A PDZ domain poses a compact chemical problem. Its groove offers an exposed strand edge whose backbone needs hydrogen-bonding partners, a greasy pocket at one end, and a rim of aromatic and charged side chains. A binder has to fit all of these while keeping its own fold. The target here is an archaeal PDZ domain-containing protein, or possibly just one domain of it, and the binder is a 78-residue miniprotein.

Target sequence: MDLQGRVVAINTATIPYAEGIGFAIPINAALGISRQILEHGHVQRPWLGVAGYDVDRRVASYYGIASRQGVFLAEVSAKSPAEIAGLQVGDVITTLGGRPLAGVADLVDALRERAIGDAVDIEAERRGQKIRIKATLASRPF

Starting binder sequence: SRENRRFRIMWILVRILNRYSAQYPPEEIRRMAPEIRAEYEAALRAKGFSEEDVREGSEKFDALFEAFLNGEITGEDI

The two are predicted to dock like this:
């Protein structure tokens, strides 16, 4: 079985709320999305279709674990903007729309300022090489 | 690569802990550490990681577990 982080098609850890493994309906599916629109003035939250994490360098050093500057992509959802644009599991996103990203919070904030249908330039690191791709943001399928 | 594999191993635990954090306060999660470690090891095996990878993940469990509960690791669907 290929366990390279195709969460949406393979992951059975889906919980009806907050569990963010691919297709999992986050705890905010009905209420959180509506609240985000009301609080932030956006019609819908743009979706890239990745799952990832970051570890602060000091934390990584303290605990003896690996770290990279940016957002490590652990999962790329099938047929998502990320997959269509050519992002892959193992990429580290470092810039979105010219905005440098230190971690997940930065990426989330950068996407909140965008609209569904926006084309955004993304810089990432893959096997030590800088790559640039353009992704067209979409609606989260759920 | 070996570094990407290590990040994927860590991600499996982050996913599990996100689920627990949605249901339990941190002090209860700390008391569940043995059960969560066992679930993590089982999840790694189910994902096809080698026994060497499972051992590596288990050796780093305490560090990742504590870092997560202290809010020092963040993972999300985006």
């Amino acid at each position: 079985m290929d366990l390279q982080g195709r969460v949406v098609a393979i992951n059975t850890a889906t919980i009806p709320y907050a569990e963010g493994i691919g297709f999992a309906i986050p705890i905010n599916a009905a209420l959180g999305i509506s609240r985000q629109i009301l609080e932030h003035g956006h019609v819908q939250r743009p979706w890239l279709g990745v799952a990832g994490y970051d570890v602060d360098r000091r934390v990584a050093s303290y605990y003896g674990i690996a770290s990279r500057q940016g957002v490590f992509l652990a999962e790329v959802s099938a047929k998502s903007p990320a997959e269509i644009a050519g992002l892959q599991v193992g990429d580290v996103i470092t810039t979105l729309g010219g905005r440098p990203l230190a971690g997940v919070a930065d990426l989330v904030d950068a996407l909140r300022e965008r609209a569904i249908g926006d084309a955004v330039d993304i810089e990432a690191e893959r096997r030590g090489q800088k790559i640039r791709i353009k992704a067209t943001l979409a609606s989260r399928p759920f | 690569s070996r570094e990407n594999r290590r990040f994927r191993i860590m991600w499996i635990l982050v996913r599990i802990l996100n689920r627990y954090s949605a249901q339990y306060p941190p002090e209860e999660i700390r008391r569940m550490a043995p059960e969560i470690r066992a679930e993590y090891e089982a999840a790694l095996r189910a994902k096809g990681f080698s026994e060497e990878d499972v051992r590596e993940g288990s050796e780093k469990f305490d560090a990742l577990f504590e870092a997560f509960l202290n809010g020092e690791i963040t993972g999300e669907d985006i």

Every structure and every change in binding described here is a computer prediction, not a measurement.

In the starting model, the binder's tail pairs with the target's strand and ends with Ile78 in the pocket. The binder's first helix lies across the target's Tyr53, while its third helix meets the target's Tyr63. Each trial modifies the best design so far, called the parent sequence, and replacements are named by binder position.

The first trial is p.Lys47Ala+p.Leu64Ile, in the binder's second and third helices, where neither original residue keeps steady contact with the target. The variant is predicted to perform worse than the parent sequence. Ile64 now meets the target's Tyr63 and Ala47 touches nothing on the target, so the contacts don't explain the decline. The parent sequence stays.

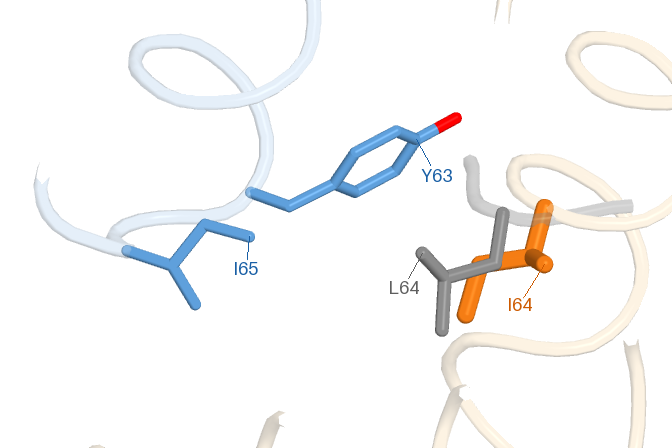
p.Leu64Ile beside target Tyr63 and Ile65, with the old side chain gray, the new one orange and the target's residues blue. Here and below, any dashes link polar atoms that lie close in one sampled model; the text follows the consensus of the predictions, so the two can differ.

Next, p.Glu3Asp shortens a first-helix side chain that only grazes the target's Ala66. With it, the binder is expected to hold the target far less firmly. No reliable bound arrangement emerges. Aspartate is less comfortable in a helix than glutamate, but so faint a contact hardly accounts for so large a loss.

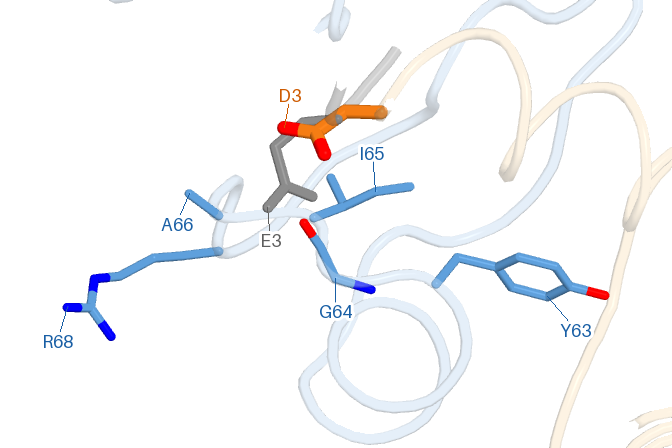
p.Glu3Asp near target Tyr63, Ile65, Ala66 and Arg68.

The replacement p.Arg15His changes a first-helix arginine that forms a salt bridge with the target's Glu75. If it went ahead, the parent sequence would be the better predicted binder by far. The variant cannot be placed with confidence, perhaps because histidine, shorter and mostly uncharged, is a poor partner for that glutamate.

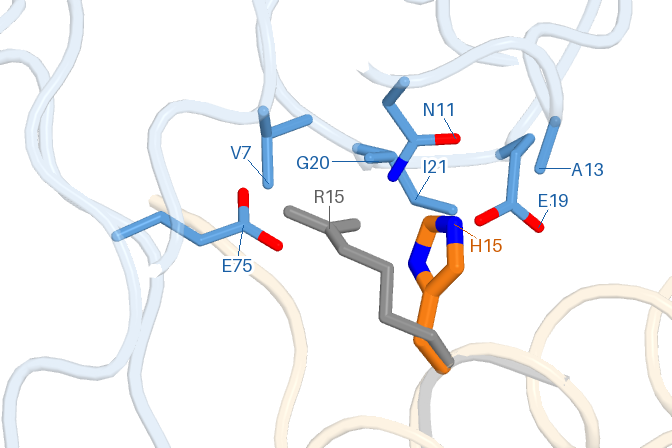
p.Arg15His laid onto the parent's pose, with target Glu19, Ile21 and Glu75.

In the third helix, p.Glu66Val alters a residue with no lasting target contact. The modelled complex forms about as readily as before. Valine makes no steady contact either, which probably explains the indifference, and the parent sequence is kept.

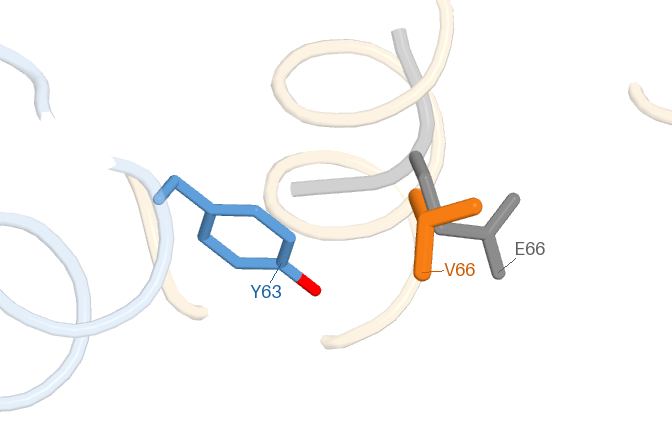
p.Glu66Val with target Tyr63.

The pair p.Arg15Pro+p.Ile78Val involves the same salt bridge and the binder's terminal residue. Binder Ile78 hydrogen-bonds through its backbone to the target's Leu48, Gly49 and Val50, and rests against the target's Leu107 and Val108. The predicted verdict is strongly unfavorable, with no dependable pose. Proline removes the charge and could distort the helix, while valine would fill less of the pocket; either might be responsible.

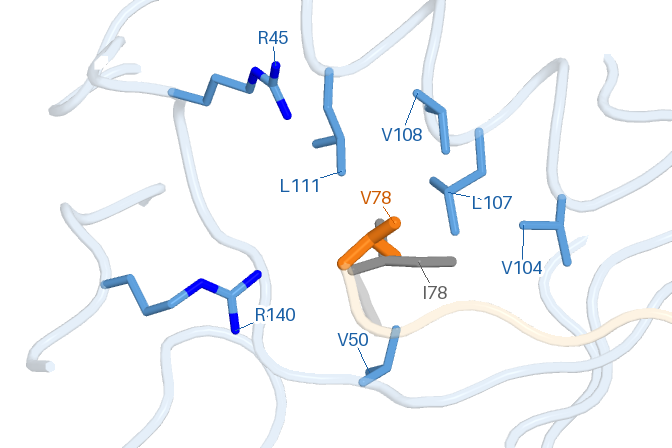
p.Ile78Val among target Val50, Leu107, Val108 and Leu111.

With p.Phe7Pro, the change falls on a first-helix residue that lies against the target's Tyr53, Ala66 and Phe72 and shares a backbone hydrogen bond with that tyrosine. The computed effect on binding is a large reduction. The binder finds no convincing position. Proline lacks an amide hydrogen, and it likely disrupts the helix just where it meets the target.

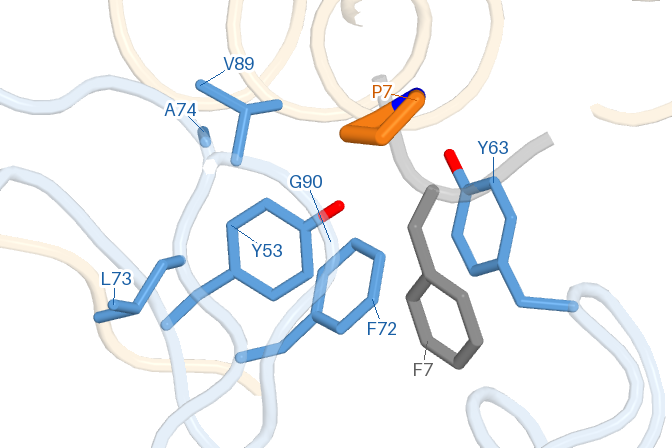
p.Phe7Pro near target Tyr53, Phe72 and Ala74.

The combination p.Ala67Arg+p.Ile78Gln changes a third-helix alanine that brushes the target's Val59 and Tyr63, along with the isoleucine in the pocket. This variant is predicted to perform far worse than the parent sequence, and its placement is uncertain. Burying a polar amide among hydrocarbon side chains would be costly, though the bulky arginine could also be at fault.

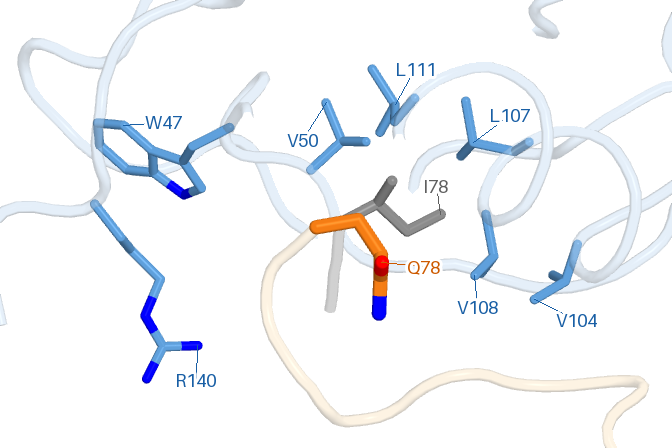
p.Ile78Gln among target Val50, Leu107, Val108 and Leu111.

Back in the first helix, p.Asn4Tyr replaces a residue in light contact with the target's Phe72 and Gly90. The binder's modelled hold becomes much weaker, and no trustworthy complex results. There may simply be too little room for a ring here.

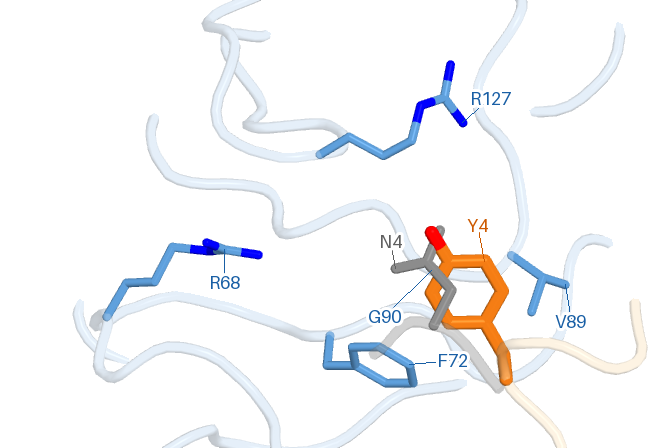
p.Asn4Tyr near target Phe72, Val89 and Gly90.

The next trial, p.Val14Ile+p.Ala63Phe, enlarges two residues. Binder Val14, in the first helix, has no steady target contact, while binder Ala63, in the third, touches the target's Tyr63. With these in place, the parent sequence is predicted to be outperformed by a wide margin. Ile14 reaches the target's Tyr53, and Phe63 spreads over the target's Arg58, Val59 and Tyr62. The binder's Lys60 also meets target Tyr62, and its Glu76 gains a salt bridge to target Arg45. Extra nonpolar contact is a plausible cause, but the credit cannot be divided. This variant becomes the parent sequence.

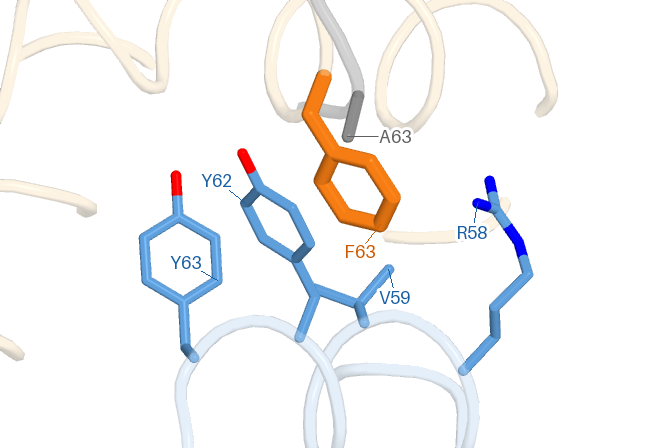
p.Ala63Phe with target Arg58, Val59, Tyr62 and Tyr63.

Then comes p.Glu72Lys+p.Ile78Glu. In the loop before the tail, binder Glu72 forms a salt bridge with the target's Arg58 and a backbone hydrogen bond with its Asp56; binder Ile78 still occupies the pocket. The complex is expected to form far less readily, and no clear binding mode remains. Lysine would face a like charge in that arginine, and glutamate would bring charge into a greasy cavity, so both are suspects.

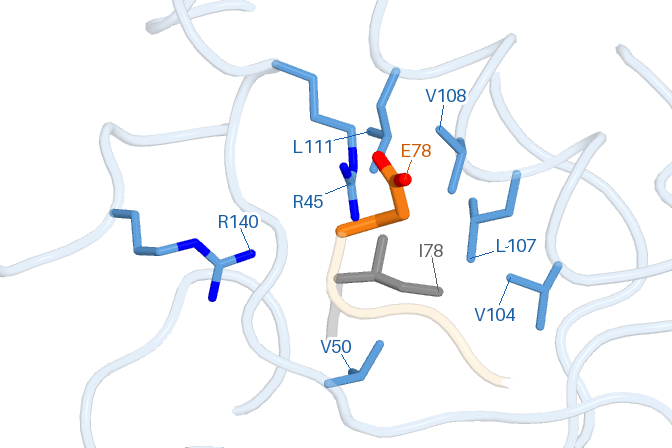
p.Ile78Glu laid onto the parent's pose, with target Val50, Leu107, Val108 and Leu111.

The replacement p.Phe63Pro removes the binder ring covering the target's Arg58, Val59 and Tyr62. For predicted binding, this is unfavorable. Proline keeps only the Tyr62 contact and probably strains the third helix as well. The parent sequence stands.

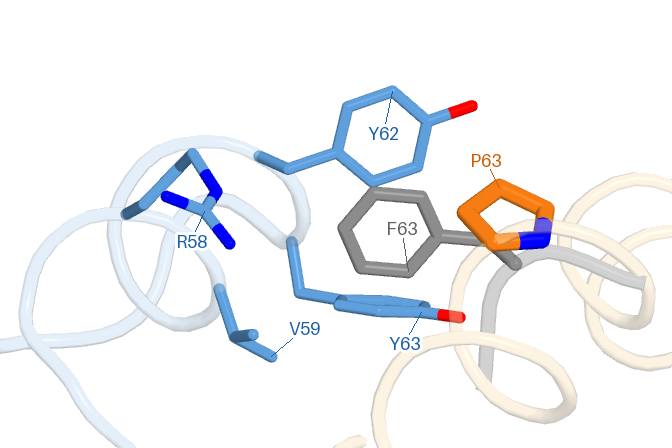
p.Phe63Pro with target Arg58, Val59, Tyr62 and Tyr63.

The replacement p.Phe7Ile revisits the first helix, where the binder's phenylalanine now sits against the target's Ile65, Phe72 and Gly90. The computed effect is a large improvement. Isoleucine nestles among the target's Tyr53, Phe72 and Ala74, and the backbone hydrogen bond with Tyr53 returns. A compact hydrophobic side chain seems to seat the helix better than a ring does, without proline's backbone penalty. It joins the parent sequence.

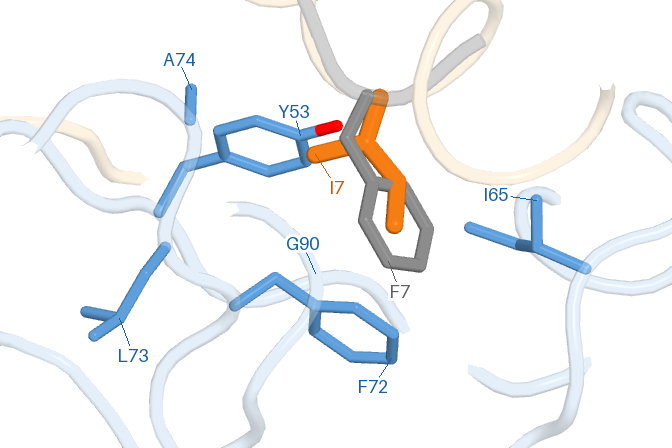
p.Phe7Ile among target Tyr53, Ile65, Phe72 and Ala74.

With p.Phe63Asp, an acid takes the place of the binder ring lying on the target's Arg58, Val59 and Tyr62. The variant is predicted to perform about on par with the parent sequence, which is retained. Aspartate touches and hydrogen-bonds to that tyrosine, and the binder's Leu64 meets it too. These contacts may compensate for the lost ring, which suggests that proline's trouble here was more than a loss of bulk.

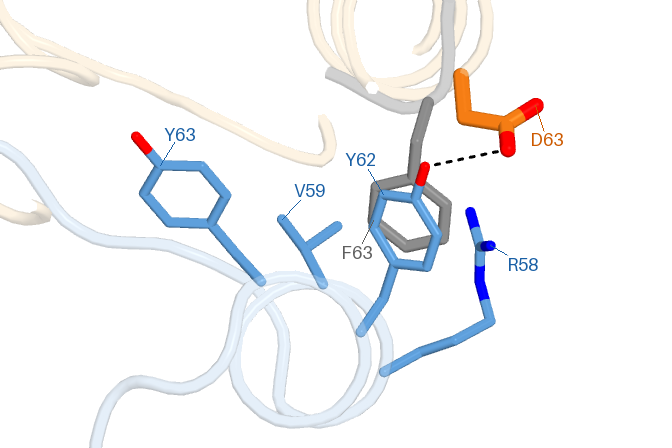
p.Phe63Asp with target Arg58, Val59, Tyr62 and Tyr63.

The pair p.Glu72Trp+p.Ile78Leu changes the loop glutamate, which lies near target Asp56 and pairs with target Arg58, and the terminal isoleucine, which touches target Leu107. The binder is expected to hold the target about as firmly. Tryptophan trades the salt bridge for contact with the target's Asp56, Arg58 and Val59. Leucine preserves the backbone bonds and also reaches the target's Val108 and Leu111, while binder Glu76 loses its bridge to target Arg45. Gains and losses may cancel, and neither replacement is carried forward.

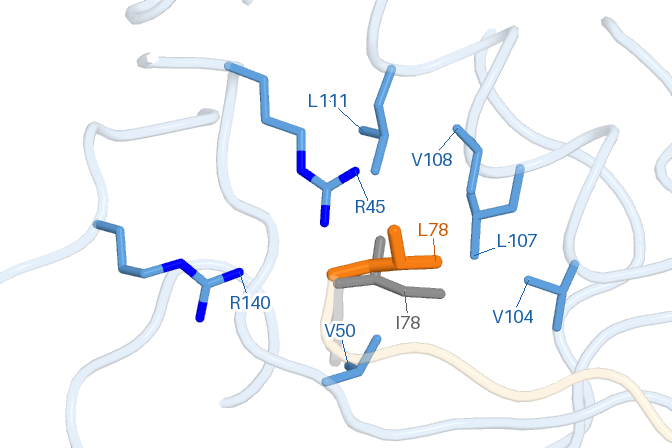
p.Ile78Leu among target Val50, Leu107, Val108 and Leu111.

In p.Arg8Asp+p.Ile14Leu, both sites are in the first helix: binder Arg8 leans on the target's Val89, and binder Ile14 on its Tyr53. If these went ahead, the parent sequence would remain much the better predicted binder. Asp8 finds a salt bridge with the target's Arg127, but Leu14 has no steady contact, and the binder's Ile7 and Asn4 lose target Tyr53 and Val89, respectively. The helix appears to shift out of its seat, though either replacement could be the cause.

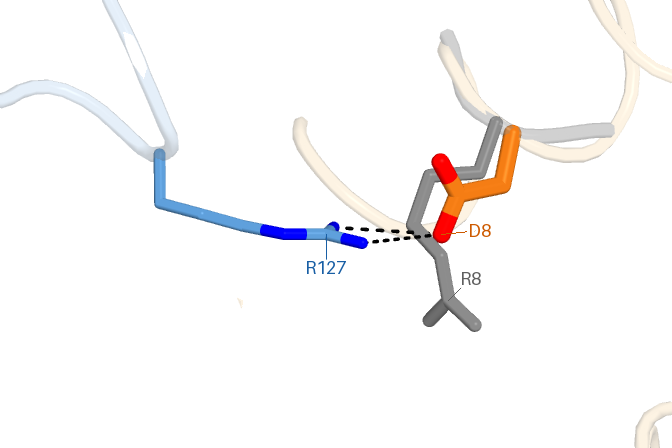
p.Arg8Asp with target Arg127, the old binder laid onto the new pose.

The replacement p.Trp11Lys exchanges a broad first-helix ring that covers the target's Ala51, Tyr53, Ala74 and Glu75. The modelled complex forms far less readily. Lysine gains a salt bridge to that glutamate but loses Ala51, and the binder's Asn4, Ile7 and Arg8 each give up a contact. An exposed ion pair seems a poor substitute for a large, flat nonpolar surface.

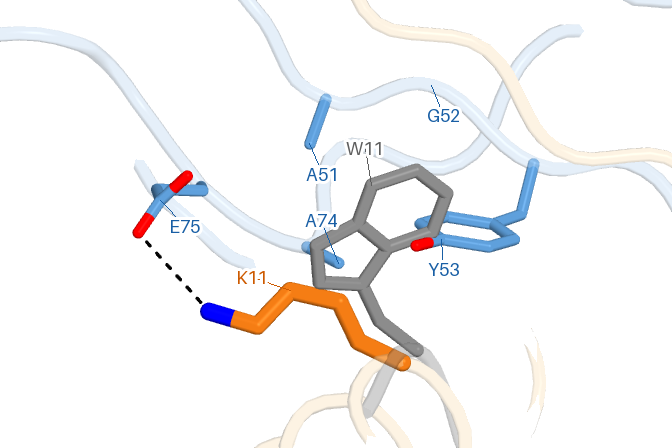
p.Trp11Lys with target Ala51, Tyr53, Ala74 and Glu75.

On its own, p.Ile78Pro alters the terminal residue whose backbone bonds to the target's Leu48, Gly49 and Val50. The prediction is strongly unfavorable, with no credible docked structure. Proline cannot donate a backbone hydrogen bond and reaches less deeply than isoleucine or leucine, so it probably compromises both the pairing and the pocket fit.

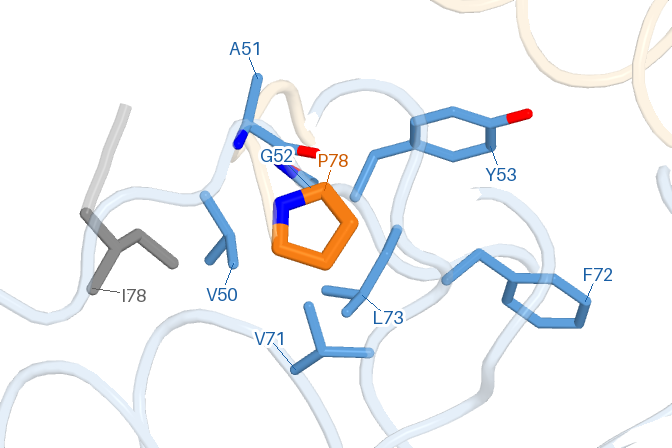
p.Ile78Pro laid onto the parent's pose, with target Val50, Ala51 and Gly52.

The replacement p.Met10Leu concerns a first-helix residue touching the target's Tyr53 and Tyr63. Its computed effect on binding is an improvement. Leucine keeps both contacts and adds a backbone hydrogen bond with target Tyr63, which the binder's Arg6 and Lys60 now hydrogen-bond to as well. The less flexible side chain may settle the binder more snugly around this tyrosine. This is the new parent sequence.

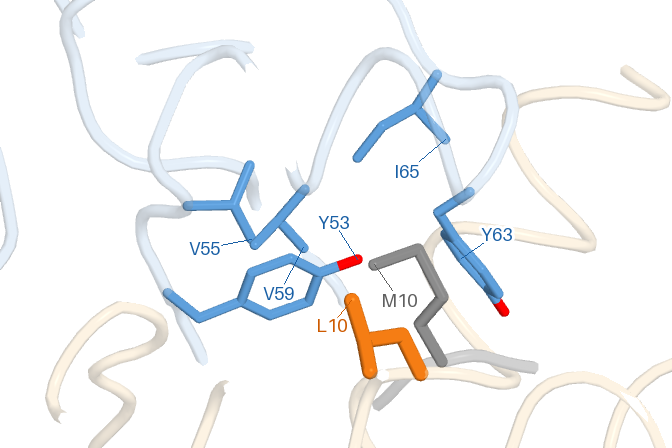
p.Met10Leu with target Tyr53, Val59 and Tyr63.

One helical turn away, p.Arg6Met replaces a binder arginine that touches and hydrogen-bonds to the target's Tyr63 and Gly64. The variant is predicted to perform worse than the parent sequence. Methionine turns to the target's Ile65 instead, and binder Leu10 loses its hydrogen bond too. This loop's backbone apparently suits a polar partner better, and the arginine stays.

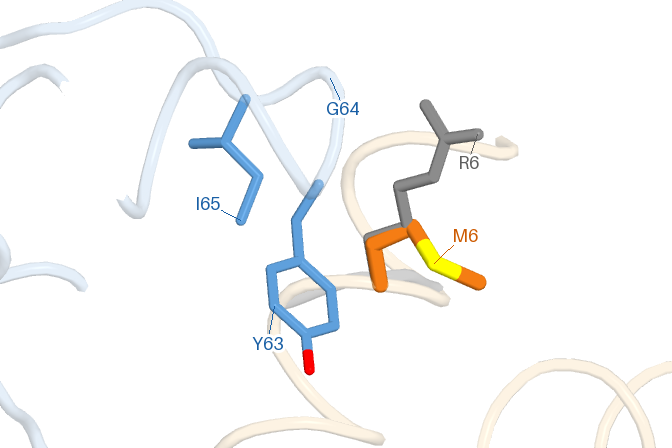
p.Arg6Met with target Tyr63, Gly64 and Ile65.

The best design overall is p.Phe7Ile+p.Met10Leu+p.Val14Ile+p.Ala63Phe. It has a confidently modelled interface and is predicted to bind far better than the starting design.

Final binder sequence: SRENRRIRILWILIRILNRYSAQYPPEEIRRMAPEIRAEYEAALRAKGFSEEDVREGSEKFDFLFEAFLNGEITGEDI

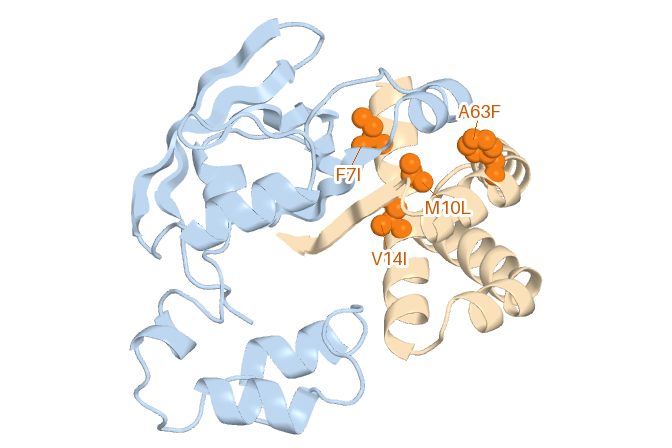
The final complex, with the target pale blue, the binder pale orange and the side chains that differ from the start as orange spheres.

For this target, the predictions favor a tail that pairs with the strand through binder positions 74, 76 and 78 and ends in isoleucine, with leucine a plausible alternative. Every variant with a polar or smaller terminal residue fares badly, although only proline is tested alone.

They also favor a hydrophobic helix face over the target's Tyr53: compact Ile7 and Leu10, broad Trp11, and probably Ile14, which is never tested separately. At the edge, binder Arg6 supplies hydrogen bonds to the target's Tyr63 and Gly64. Binder position 63 is more accommodating, meeting the target's Tyr62 with either phenylalanine or aspartate.

The predictions argue against proline in the contacting helices or at the terminus, and against giving up nonpolar contact at binder position 11 for a salt bridge. They also favor keeping the binder's Glu3, Asn4 and Arg15. These residues look peripheral, and Arg15's salt bridge is not among the final contacts, yet a single replacement at any of them in the starting design causes a large loss in predicted binding.